Researcher: How does a helical minibinder grip a site made of loops and short helical stretches, where backbone groups and acidic side chains lie among hydrophobic patches? The target is a DUF1540 domain-containing protein from Eubacteriales.

Target sequence: MPKVSCSVESCYYNNSSVCQAEKLQVGGEGASITEATYCESYTSKQNARNAIEQVGYPGQTETICCDVNTCMYNSGWKCSLNEIEISSLCNVSNYAHTDCLSFERNS

Starting binder: DSDEEIEELIEQYQEAKIALIEMFRREDDRDAERFIRFIERAIQRMERLIERGSPANRRKLRRLREHFEAMLREVIKKFLQ

Modeller: Polar groups that lose water need new partners, while hydrophobic patches need covering. The binder approaches with helices 1 and 3. Every structure and outcome here is a computational prediction, with nothing measured. Each design is compared with its parent, the best design so far.

Researcher: The first edits are I21→M and R63→E. Binder I21 rests against target A36, Y38 and A96, and R63 against target L89. What happens?

Modeller: The design ranks far lower, with no reliable placement on the target. Altered packing or reversed charge could be responsible.

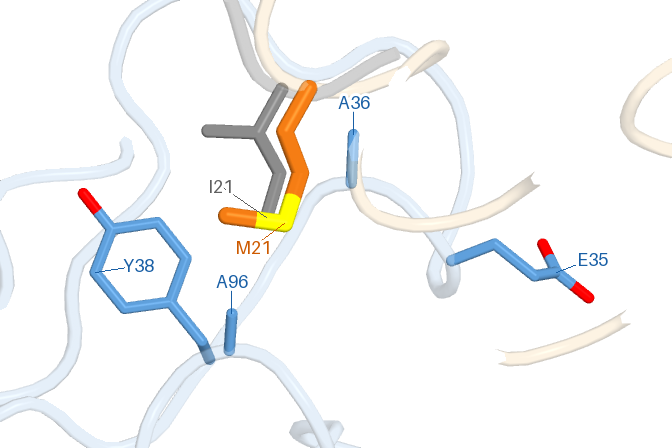
I21→M near target E35, A36, Y38 and A96, with the old side chain gray, the new orange and target residues blue. These views use one predicted model apiece and draw its polar contacts as dashes; the description keeps to bonds found in a majority of the models.

Researcher: And K17→R with H67→R? Binder K17 hydrogen-bonds to the backbone of target E35, T37, A96 and T98 and forms a salt bridge with D99. Binder H67 hydrogen-bonds to target E35 and touches L89.

Modeller: It ranks much lower, and the pose is uncertain. Bulkier arginine may disturb either polar network.

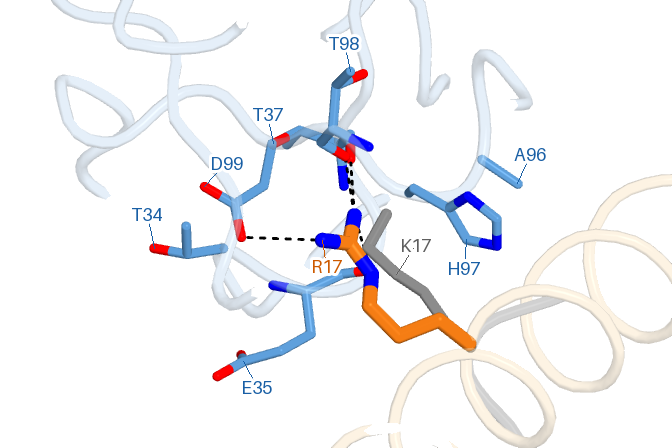
K17→R among target E35, T37, A96, T98 and D99.

Researcher: What about K17→E, in that same network, with E74→K? Binder E74 hydrogen-bonds to target S32, touches I33 and pairs with R105.

Modeller: This ranks far lower, without a convincing complex. Glutamate at 17 would probably repel target D99 and the backbone carbonyls, though neither charge reversal is isolated.

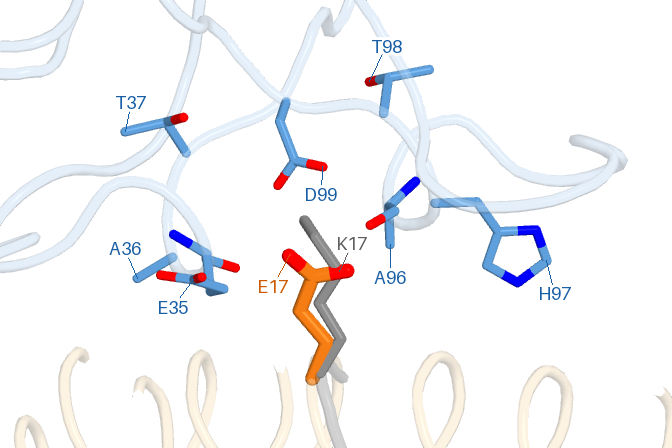
K17→E laid onto the parent's pose, beside target E35, T37, A96, T98 and D99.

Researcher: Next come A70→V and E74→D. Binder A70 only grazes target I33 and E35, while E74 reaches S32, I33 and R105.

Modeller: The pair ranks much lower, leaving no trustworthy contacts. Branched valine might crowd the site, or shorter aspartate might miss its partners.

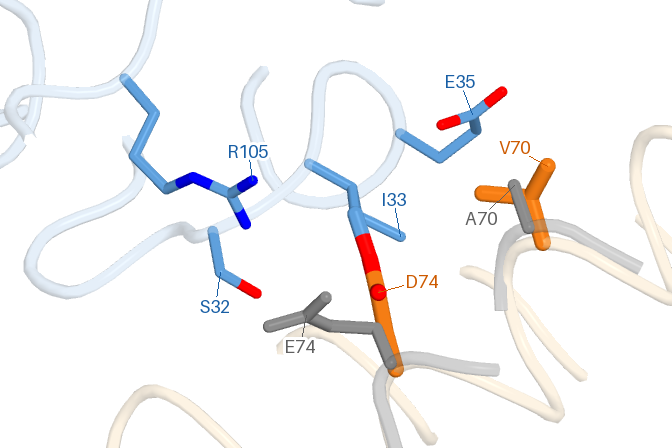
E74→D and A70→V near target S32, I33, E35 and R105.

Researcher: How about K17→M and F24→W? The lysine engages the target backbone and D99, and the phenylalanine lies against target A36.

Modeller: They rank far lower, with no dependable pose. Methionine cannot replace lysine's charge or donate its hydrogen bonds, a plausible cause, although tryptophan's bulk may also matter.

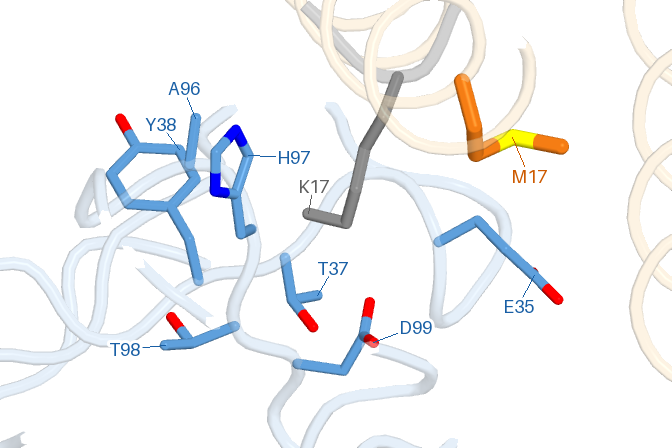
K17→M laid onto the parent's pose, near target E35, T37, A96, T98 and D99.

Researcher: What of L20→M and R25→K? Binder L20 sits against target I33, E35 and A36, and R25 just brushes target E29.

Modeller: This design ranks far higher and becomes the parent. M20 keeps leucine's partners, while K25 meets target Y38 and hydrogen-bonds to Y95. Binder I18 gains target N94 and H97. On the binder, K17 loses its T37 bond, I21 its A36 contact and E74 its salt bridge. Helix 1 may sit better overall, but the credit belongs to the pair.

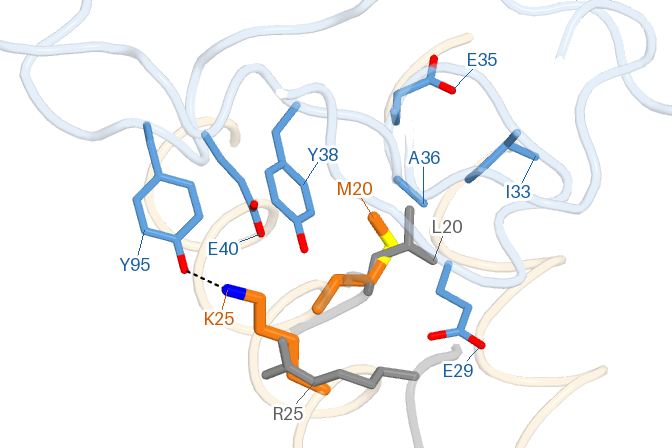
L20→M and R25→K with target E29, I33, E35, A36, Y38 and Y95.

Researcher: Now K17→R with I18→V? Binder K17 holds the backbone of target E35, A96 and T98, plus D99, and I18 touches target N94 and H97.

Modeller: That ranks lower. R17 keeps those bonds and adds target T37, V18 shifts to target A96, and binder E22 bonds to target Y95, but M20 loses target I33. Extra hydrogen bonds evidently guarantee nothing. Since arginine fits here, H67→R may explain the earlier loss of pose, though the parents differ.

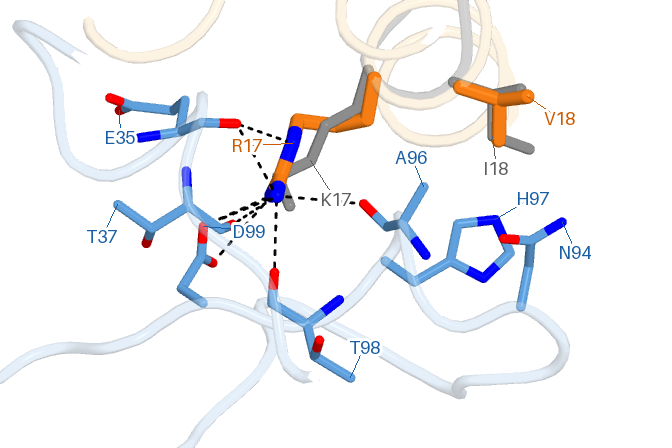
K17→R and I18→V near target E35, T37, N94, A96, H97 and D99.

Researcher: What about I10→E and K77→D? Binder I10 touches target C90, and K77 lies near the positive target R105.

Modeller: The design ranks higher, so both edits carry forward. E10 still touches C90, and D77 has no lasting target contact. Relief of charge repulsion is a reasonable guess, but E10 could contribute.

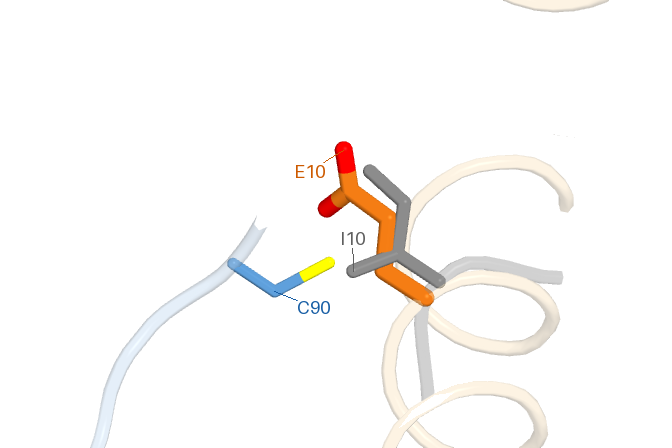
I10→E beside target C90.

Researcher: And A70→Y with E74→Q? Binder A70 skims target I33 and E35, while E74 bonds to S32 and touches I33.

Modeller: These rank much lower, and the binder's position is unresolved. Tyrosine may be too large, consistent with the valine design, but both also alter position 74.

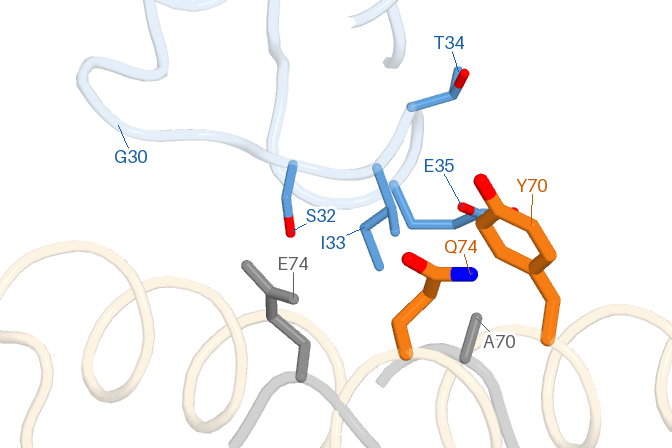
A70→Y and E74→Q near target S32, I33, T34 and E35.

Researcher: How do E10→D and K17→H fare? E10 contacts target C90, and K17 has its backbone and D99 partners.

Modeller: They rank far lower, with no credible docked arrangement. Histidine is shorter and mostly neutral, so it probably cannot sustain lysine's network. The aspartate's share is unknown.

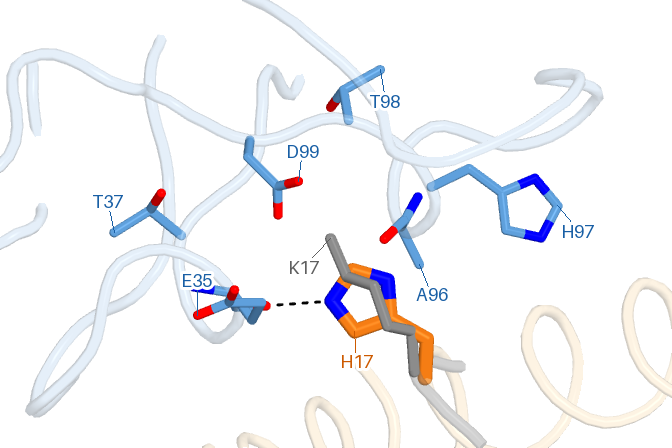
K17→H among target E35, T37, A96, T98 and D99.

Researcher: Consider K25→R and R63→S. Binder K25 touches target Y38 and bonds to Y95, while R63 leans on target L89.

Modeller: This ranks lower than the parent. R25 keeps Y95 but loses Y38, and S63 makes no persistent contact. Binder M20 and M71 lose target I33 and E35 respectively, although E74 gains a bond to the S32 backbone. Thinner packing is the likely cost.

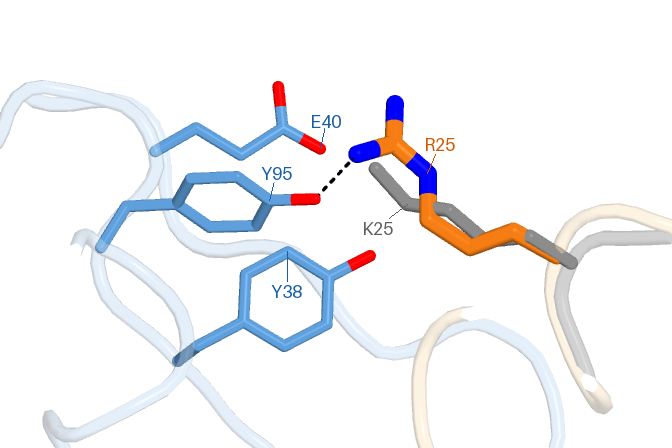
K25→R near target Y38, E40 and Y95.

Researcher: What about I21→M and E74→N? Binder I21 meets target Y38 and A96, and E74 meets target S32 and I33.

Modeller: The result ranks far lower and has no well-defined pose. Both designs with M21 fare this way, suggesting that isoleucine's branched shape suits the spot, though each carries another edit.

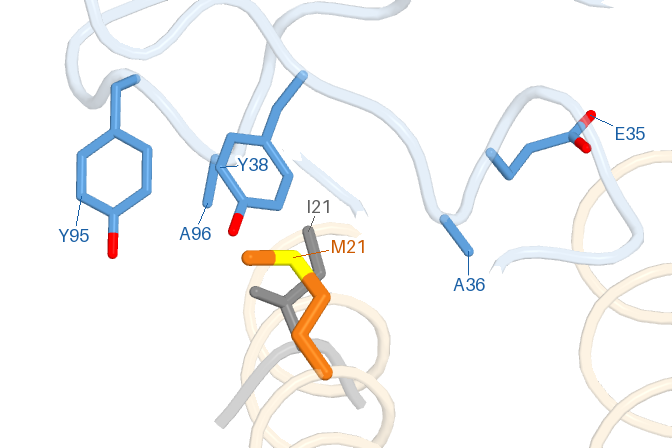
I21→M near target A36, Y38, Y95 and A96.

Researcher: And Q14→N with I18→V? Binder Q14 bonds to the backbone of target N91 and touches C90 and H97. Binder I18 contacts target N94 and H97.

Modeller: It ranks higher, giving a new parent. N14 keeps N91 and H97, while V18 only grazes target A96 and H97. Binder Y13 picks up C90, K17 regains T37, and K25 loses Y38. Shorter side chains may let the helix settle, but V18 also appears in a lower-ranking design, so it is no assured benefit.

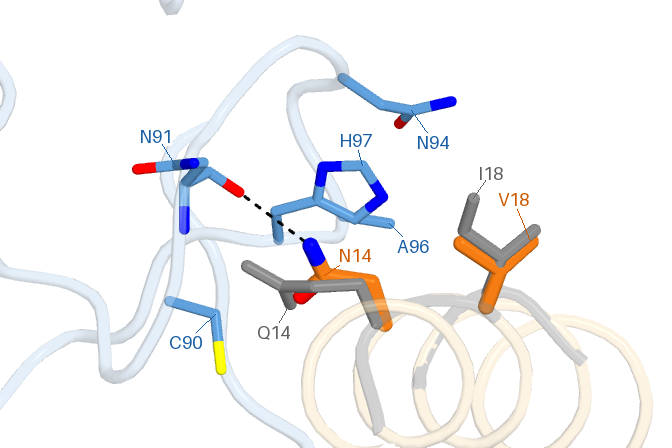
Q14→N and I18→V with target C90, N91, N94, A96 and H97.

Researcher: What happens with R63→K and E74→R? R63 touches target L89, and E74 bonds to target S32 and touches I33.

Modeller: The design ranks lower. Both new residues keep those contacts, which therefore do not explain the drop.

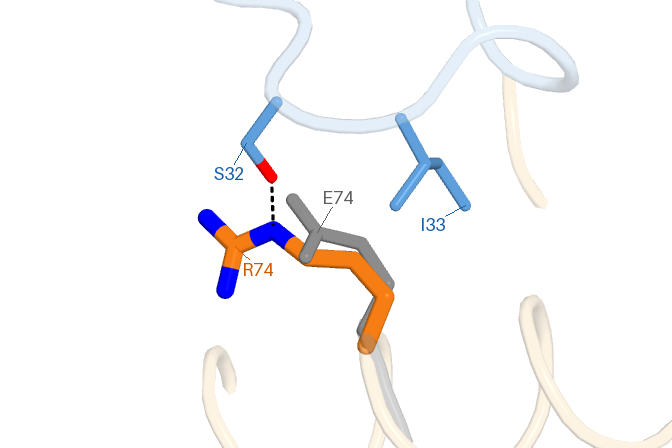
E74→R beside target S32 and I33.

Researcher: How about D3→E and R73→N? Neither binder residue has a steady target partner.

Modeller: The ranking is essentially unchanged, and the parent stays. Neither replacement engages the target, which probably explains it.

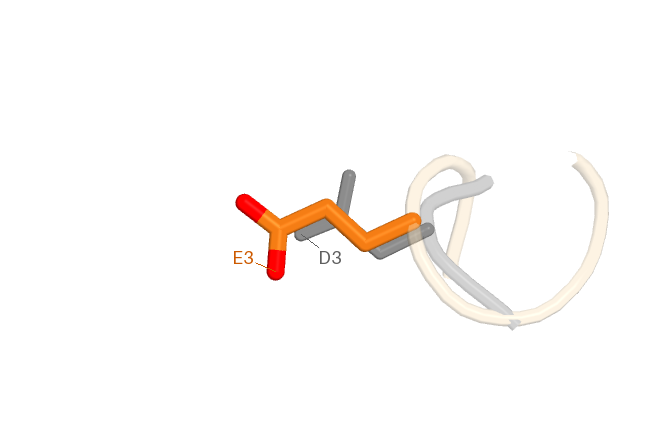
D3→E, with no target residue close enough to draw.

Researcher: And E47→D with R62→I, on binder helices 2 and 3, both lacking regular target contact?

Modeller: This ranks about level with the parent, which is kept. The new side chains also stay off the interface, presumably why little changes.

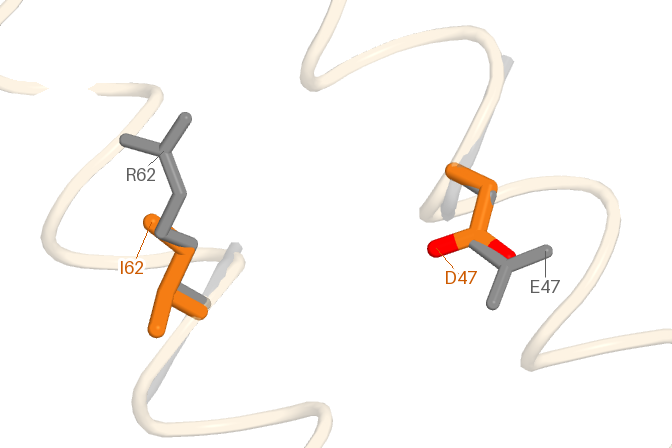
E47→D and R62→I, with no target residue near enough to show.

Researcher: Which design is best overall?

Modeller: The one carrying I10→E, Q14→N, I18→V, L20→M, R25→K and K77→D. It ranks far higher than the start, with a confidently predicted interface.

Its sequence: DSDEEIEELEEQYNEAKVAMIEMFKREDDRDAERFIRFIERAIQRMERLIERGSPANRRKLRRLREHFEAMLREVIDKFLQ

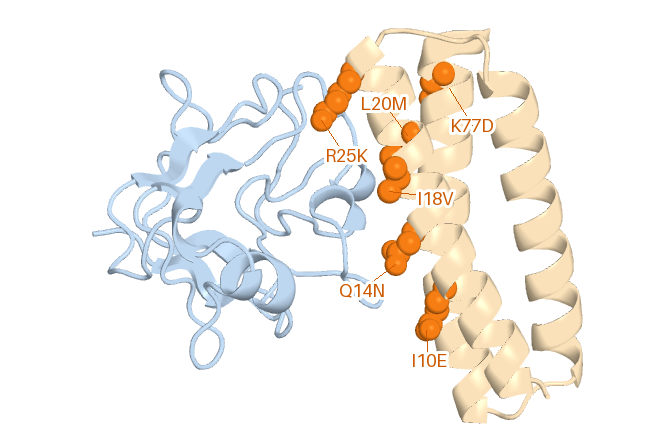
The whole final complex, with the target pale blue, the binder pale orange and side chains that differ from the start as orange spheres.

Researcher: So what does this target want from a binder?

Modeller: The predictions favor lysine at binder position 17, bonding to the target backbone and pairing with D99. Around it, they favor N14 bonding to target N91, K25 reaching target Y95, and hydrophobic M20, I21 and F24 covering target I33, A36, Y38 and A96. Binder Y13, R63, L64 and H67 cover target L89, with H67 also bonding to E35, and binder E74 supplies a long polar side chain for target S32.

Because the edits come in pairs, the cautions are inferences. The predictions lean against replacing K17 or E74, putting methionine at 21, enlarging A70, shortening R63, or placing positive charge near target R105.